# Side-chain edits in a nanobody designed against Babesia glutaredoxin-1

Target, glutaredoxin-1 from Babesia: METAEISAWINDHLAKSKVVVFSRSTCPYCVKASGILMGEAPSDVTIVDLDDNPNRPAIMEYFRETTGAATVPRVFIGGKFYGDCSKTVSTLQSGELRKALQNAGCHLK

Starting nanobody binder, numbered sequentially along its chain: QVQLVESGGGLVQAEGSLRLSCLVSGDTSGFLAIGWYRQAPGKQREFVARIFSNDAIDYADSVRGRFTISKDNSKKTLYLQMGSLQPEDTAVYYCRLLGAGDYWGQGTQVTVSS

Backbone model:
Amino acid sequence: METAEISAWINDHLAKSKVVVFSRSTCPYCVKASGILMGEAPSDVTIVDLDDNPNRPAIMEYFRETTGAATVPRVFIGGKFYGDCSKTVSTLQSGELRKALQNAGCHLK
Amino acid sequence: QVQLVESGGGLVQAEGSLRLSCLVSGDTSGFLAIGWYRQAPGKQREFVARIFSNDAIDYADSVRGRFTISKDNSKKTLYLQMGSLQPEDTAVYYCRLLGAGDYWGQGTQVTVSS
């Protein structure tokens, strides 16, 4: 799949949900970050599972180029890259995560 | 060590209901999520539903509104209430717990006839 097709696929997901988590089901960090986000704004979170996606290597390379790492989770809030699990955990604790979710228009629990 | 044992599968007519159970034993300290996956013949295993350690619940779009996941901590049992069953729900259903390790049950067959 070409880079333009990968970019379009990712941006389509980002347009449909205020919070998007690119994830793999075997990744404990992905499940931890997803659980935190589902706990804060359950109606605004989409978890995109890459396990069975044949384009996963190209998607991960795109993330390396655009976010700085070919790792999961890749958390996006308001269509912008937010961070990984570590960022999600630390900003939950500081309260900055809730501010970011509010700024993106999420319905908080 | 964690062990997961599914039960409750069987043959059911379309539009029918089933409740699956998953008995959890062993040390589950540090778990992140527990849930259900399914695998239809000739297809890849797919996510159905899960409960995160903070009690948040996530459903696959294909089952939202028809299936309900729940747990009973006193019985150490995870449940999947399946309603409005259709032939495309025919699969082996697996219980999965992710935590310190990644644990799977042996599966229970659900067959939905027209």

All structures and outcomes described here are model predictions, and none is an experimental measurement.

Step 1. With Ala33→Phe installed in CDR1, the binder is predicted to be far inferior to the starting design. Ala33 only grazes target Val31, and the Phe variant cannot be placed on the target with confidence. The likely reason is that a gap that admits a methyl group has no room for a benzyl side chain. The starting sequence remains the working design.

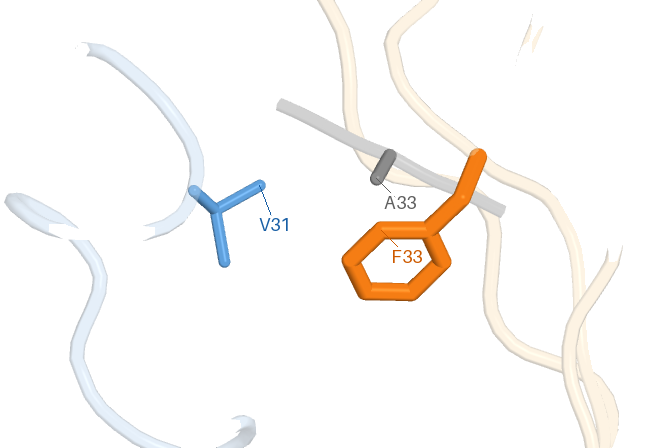
Ala33→Phe beside target Val31, with the old side chain in gray, the new one in orange and target residues in blue. These views use one predicted model apiece and draw its polar contacts as dashes; the discussion ignores those that don't recur across predictions.

Step 2. The Asn54→Gly variant, edited in CDR2, looks in the model like a worse binder than the working design. Asn54 forms a hydrogen bond to the backbone of target Gly35, a helical residue with no side chain to shield its main chain. Gly54 makes no stable contact, so the lost bond is a plausible cause, although added loop flexibility could contribute. Asn54 stays.

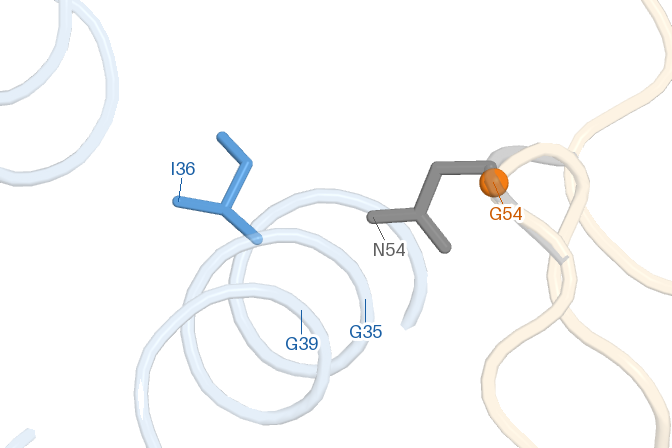
Asn54→Gly with target Gly35, Ile36 and Gly39.

Step 3. The binder with Leu32→His in CDR1 is expected to bind much less avidly than the working design. Leu32 rests against the nonpolar ring of target Pro28, whereas the His variant yields no reliable binding geometry. A flat, polar imidazole is probably a poor substitute for branched hydrocarbon on this surface. The edit is dropped.

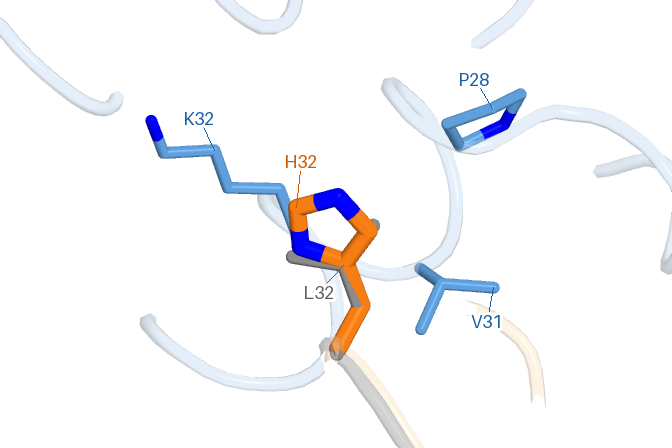
Leu32→His, with the variant laid onto the earlier pose, near target Pro28, Val31 and Lys32.

Step 4. Ala100→Lys, in CDR3, is predicted to strongly disfavor complex formation. Ala100 has no persistent contact with the target, yet the Lys variant has no dependable docked position. The contacts do not explain this, though a long, positively charged side chain might disturb the loop. Ala100 is retained.

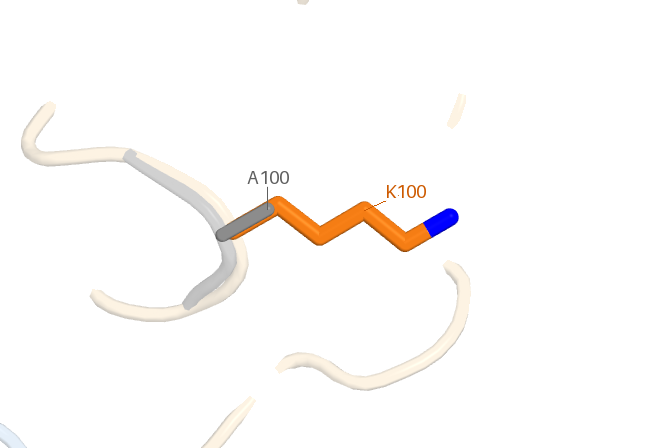
Ala100→Lys, with the variant laid onto the earlier pose and no target residue close enough to draw.

Step 5. On a first assessment, Phe52→Leu in CDR2 seems about neutral for predicted binding. Phe52 lies across target Val31, Ser34, Gly35 and Met38, a helical face well suited to a broad nonpolar ring. The variant docks differently, with Leu52 against target Thr66 and Thr67. The similar outcome therefore describes another arrangement and does not show that Leu can fill the original site. The working design keeps Phe52.

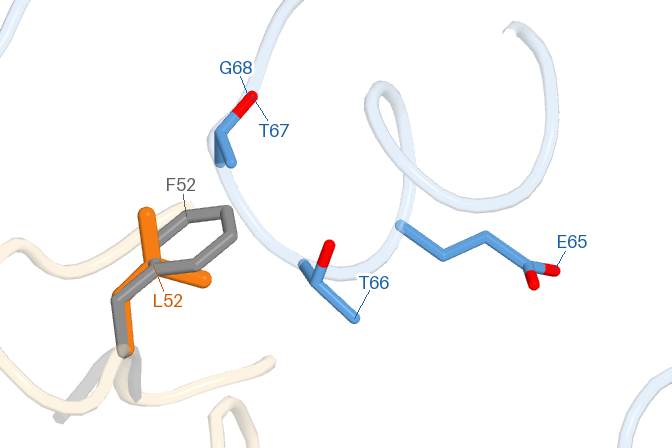
Phe52→Leu, with the old binder laid onto the new pose, near target Glu65, Thr66, Thr67 and Gly68.

Step 6. With Ala100→Ser installed in CDR3, the binder is predicted to be superior to the working design. Neither residue holds a contact with the target, but elsewhere binder Asp58 now packs against target Met38. The benefit appears indirect, perhaps a small adjustment of the loop or of how the binder sits. Unlike Lys, Ser adds polarity with little bulk and no charge. This variant becomes the working design.

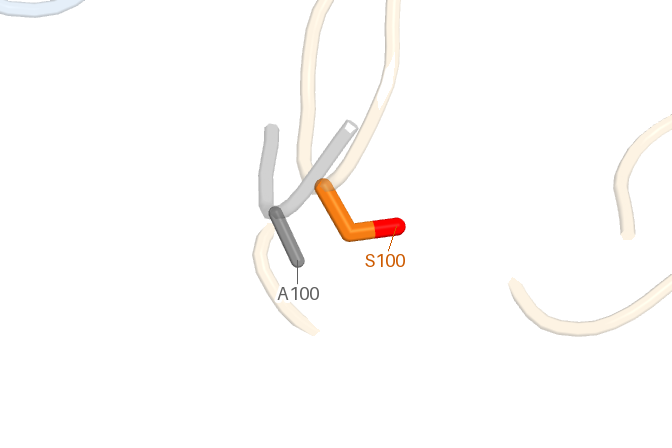
Ala100→Ser, with no target residue close enough to draw.

Step 7. The Ala56→Phe variant, edited in CDR2, looks in the model like a far worse binder than the working design. Ala56 packs against target Met38, and with Phe in its place no credible complex emerges. Both side chains are hydrophobic, which points to size: the methyl group already reaches the methionine, and a ring probably crowds it. The edit is discarded.

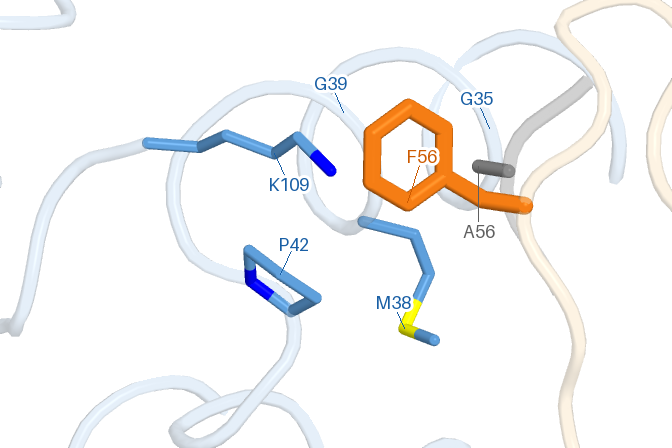
Ala56→Phe with target Gly35, Met38, Gly39, Pro42 and Lys109.

Step 8. The binder with Leu32→Met in CDR1 is expected to bind much less avidly than the working design. At this stage Leu32 touches both Pro28 and Val31 of the target. The variant adopts another pose, in which Met32 meets target Thr66 and Phe76. Taken with the His result, this suggests that the original site depends on the branched shape of Leu as well as its hydrophobicity. Leu32 stays.

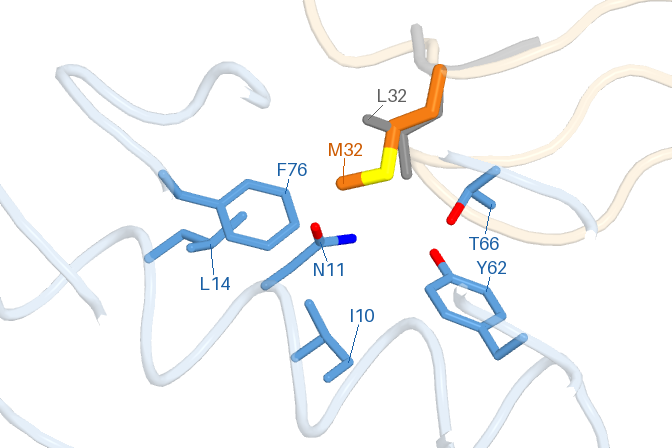
Leu32→Met, with the old binder laid onto the new pose, near target Ile10, Asn11, Leu14, Tyr62, Thr66 and Phe76.

Step 9. Arg96→Gln, in CDR3, is predicted to disfavor complex formation. Arg96 both hydrogen-bonds to and packs against Ser25 in a target loop. Gln96 merely brushes target Thr26, and the contact between binder Asp58 and target Met38 also disappears. Gln can donate hydrogen bonds, but it is shorter and uncharged, and it apparently cannot replace the reach of Arg. The working design is unchanged.

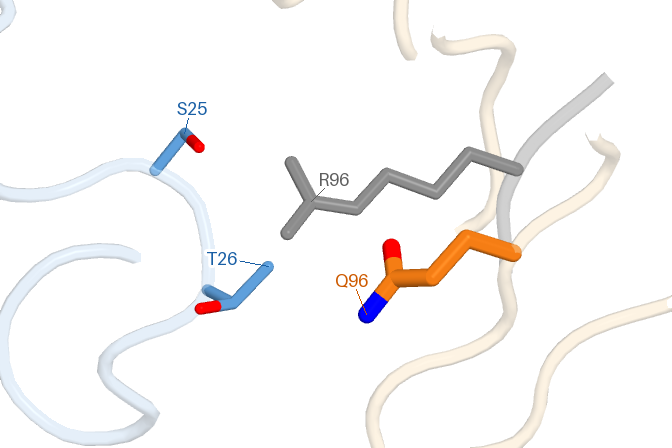
Arg96→Gln with target Ser25 and Thr26.

Step 10. On a first assessment, Leu98→Thr in CDR3 seems to hurt predicted binding severely. Leu98 packs against target Val31, while Thr98 scarcely reaches it and the binder shifts position. The shorter, partly polar side chain probably leaves the valine poorly covered and removes a support for the original pose. Leu98 is kept.

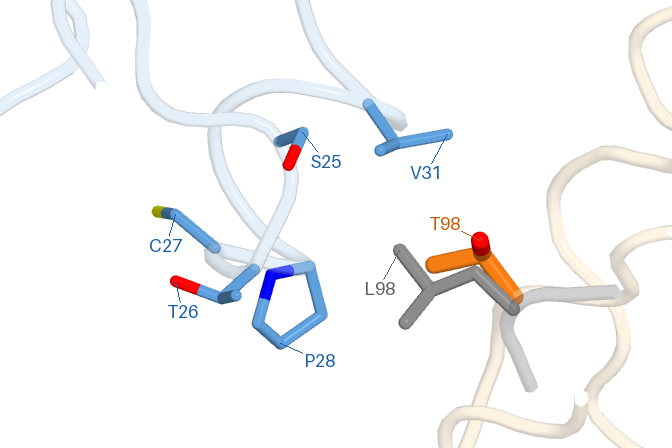
Leu98→Thr with target Ser25, Thr26, Cys27, Pro28 and Val31.

Step 11. With Asn54→Ile installed in CDR2, the binder is predicted to be far inferior to the working design. The hydrogen bond to the backbone of target Gly35 gives way to packing against target Gly35 and Ile36. The Ile side chain cannot form hydrogen bonds and may cover a polar backbone group without satisfying it. That would explain why this edit costs more than Gly despite its new contacts. Asn54 again stays.

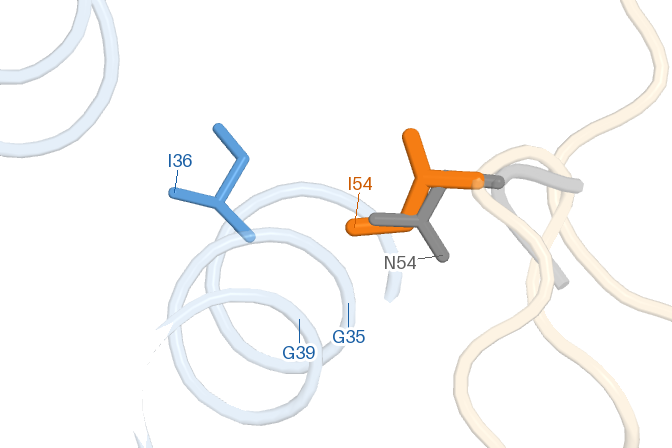
Asn54→Ile with target Gly35, Ile36 and Gly39.

Step 12. The Phe31→Ile variant, edited in CDR1, looks in the model like a better binder than the working design. Binder position 31 has no lasting contact with the target before or after the edit, so the contacts leave the gain unexplained. One possibility is that the smaller, β-branched residue helps set the loop that presents neighboring Leu32. The edit joins Ser100 in the working design.

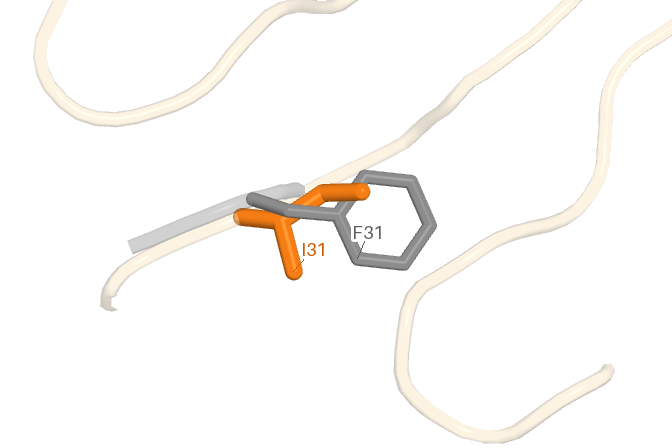
Phe31→Ile, with no target residue close enough to draw.

Step 13. The binder with Ala33→Asn in CDR1 is expected to bind much less avidly than the working design. The light touch of Ala33 on target Val31 is replaced by a complex too uncertain to interpret. Polar Asn and nonpolar Phe fare alike here, and both are larger than Ala, so limited space is the simplest reading. Ala33 is retained.

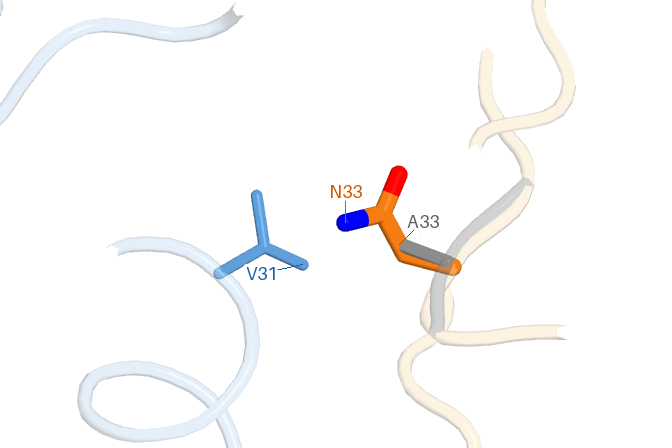
Ala33→Asn, with the variant laid onto the earlier pose, beside target Val31.

Step 14. Ile57→Trp, in CDR2, is predicted to disfavor complex formation. Either residue makes only marginal contact with target Met38, and the differences appear elsewhere. Binder Leu32 loses its packing on target Val31, while binder Arg96 exchanges its earlier hydrogen bond and packing with target Ser25 for a bond to that residue's backbone. The large indole seems to unsettle other contacts while adding little of its own. The edit is not carried forward.

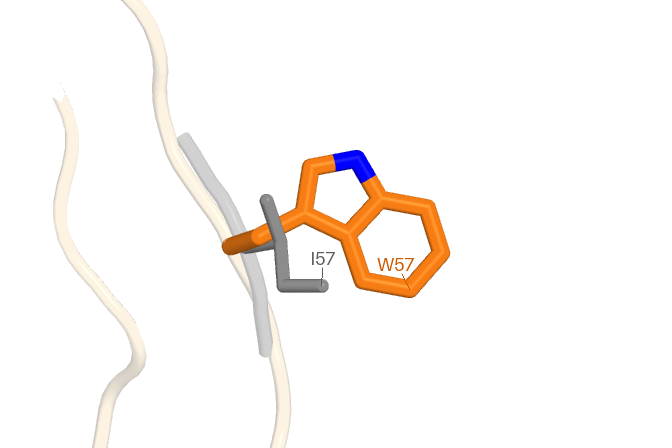
Ile57→Trp, with no target residue close enough to draw.

Step 15. On a first assessment, Phe52→His in CDR2 seems to hurt predicted binding greatly. Phe52 covers target Val31, Ser34, Gly35 and Met38, whereas the His variant settles into no trustworthy pose. His keeps an aromatic ring, but a smaller and more polar one. Since Leu does not preserve the original docking either, this face appears to need a ring that is both broad and nonpolar. Phe52 stays.

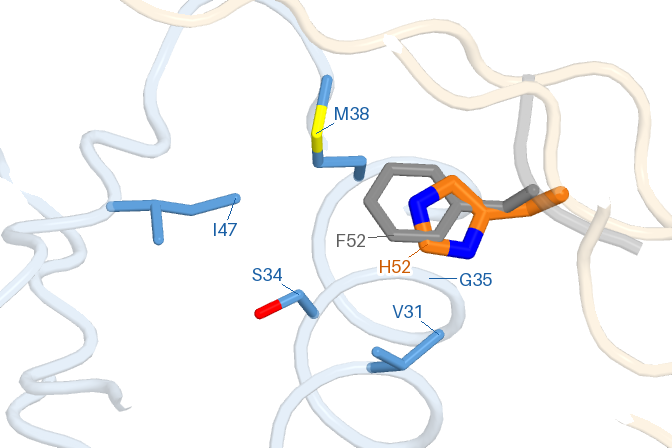
Phe52→His with target Val31, Ser34, Gly35, Met38 and Ile47.

Step 16. With Asn54→Phe installed in CDR2, the binder is predicted to be far inferior to the working design. The edit removes the amide that bonds to the backbone of target Gly35, and the position of the binder becomes uncertain. Together, the Gly, Ile and Phe variants suggest that losing this bond is costly and that nonpolar bulk in its place adds to the cost. The edit is dropped.

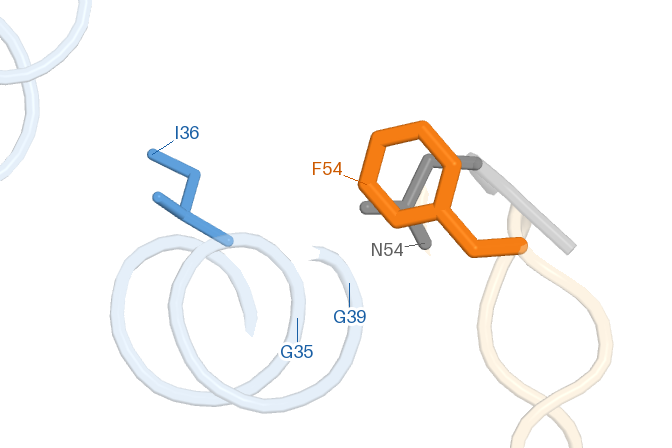
Asn54→Phe with target Gly35, Ile36 and Gly39.

Step 17. The Ser53→Asp variant, edited in CDR2, looks in the model like a better binder than the working design. Ser53 has no consistent partner on the target, while Asp53 forms a salt bridge with target Lys32. The carboxylate pairs with a positive charge next to the Val31 patch, which probably accounts for the gain, and the neighboring Phe52 and Asn54 keep their contacts. The edit enters the working design.

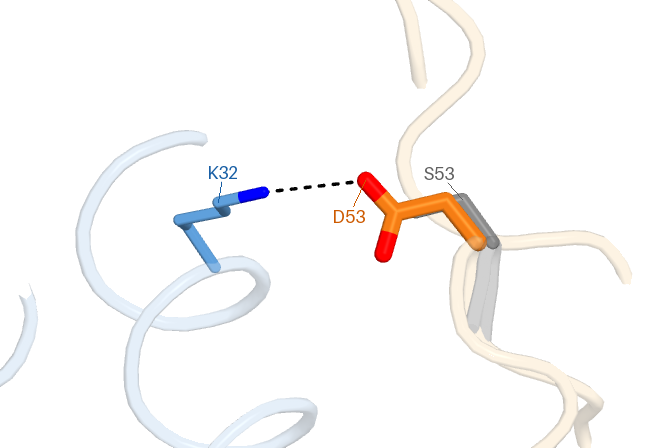
Ser53→Asp with target Lys32.

The best design overall carries Phe31→Ile, Ser53→Asp and Ala100→Ser. It is predicted to be a far better binder than the starting design, and its interface is modelled with confidence.

Final sequence: QVQLVESGGGLVQAEGSLRLSCLVSGDTSGILAIGWYRQAPGKQREFVARIFDNDAIDYADSVRGRFTISKDNSKKTLYLQMGSLQPEDTAVYYCRLLGSGDYWGQGTQVTVSS

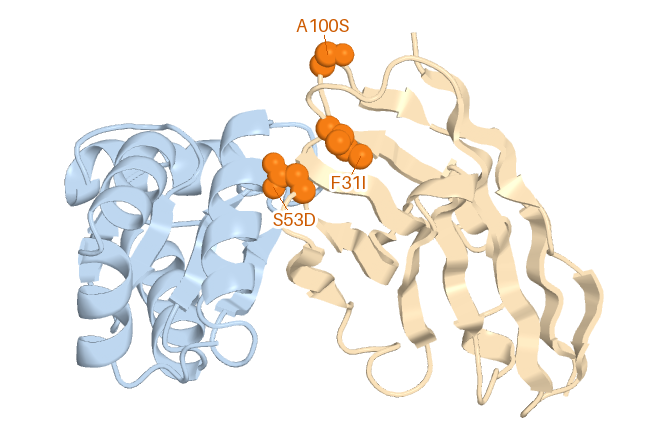
The final complex, with the target in pale blue, the binder in pale orange and the side chains that differ from the start as orange spheres.

The predictions favor a binder that covers the target's helical surface from Pro28 to Met38 with closely fitted nonpolar side chains. Binder Phe52 supplies a broad ring across target Val31, Ser34, Gly35 and Met38. Branched Leu32 covers target Pro28 and Val31, and Leu98 adds to the packing on Val31. Small residues are preferred at binder position 33, beside Val31, and position 56, against Met38.

Around this patch, the predictions favor specific polar partners: binder Asn54 for the backbone of target Gly35, Asp53 for target Lys32, and the long hydrogen-bond donor Arg96 for target Ser25. Binder Asp58 also packs against target Met38, and framework Gln44 against target Asp52, although neither position is varied here. Away from direct contact, Ile31 and Ser100 are favored in the binder for reasons that remain uncertain.

The changes to avoid in the binder, on these predictions, are added bulk at positions 33, 56 and 57, loss of the amide at 54, shorter polar residues at 96 and 98, His at 32 or 52, and Lys at 100. Even swaps between hydrophobic residues at 32 and 52 can move the modelled binder to another part of the target.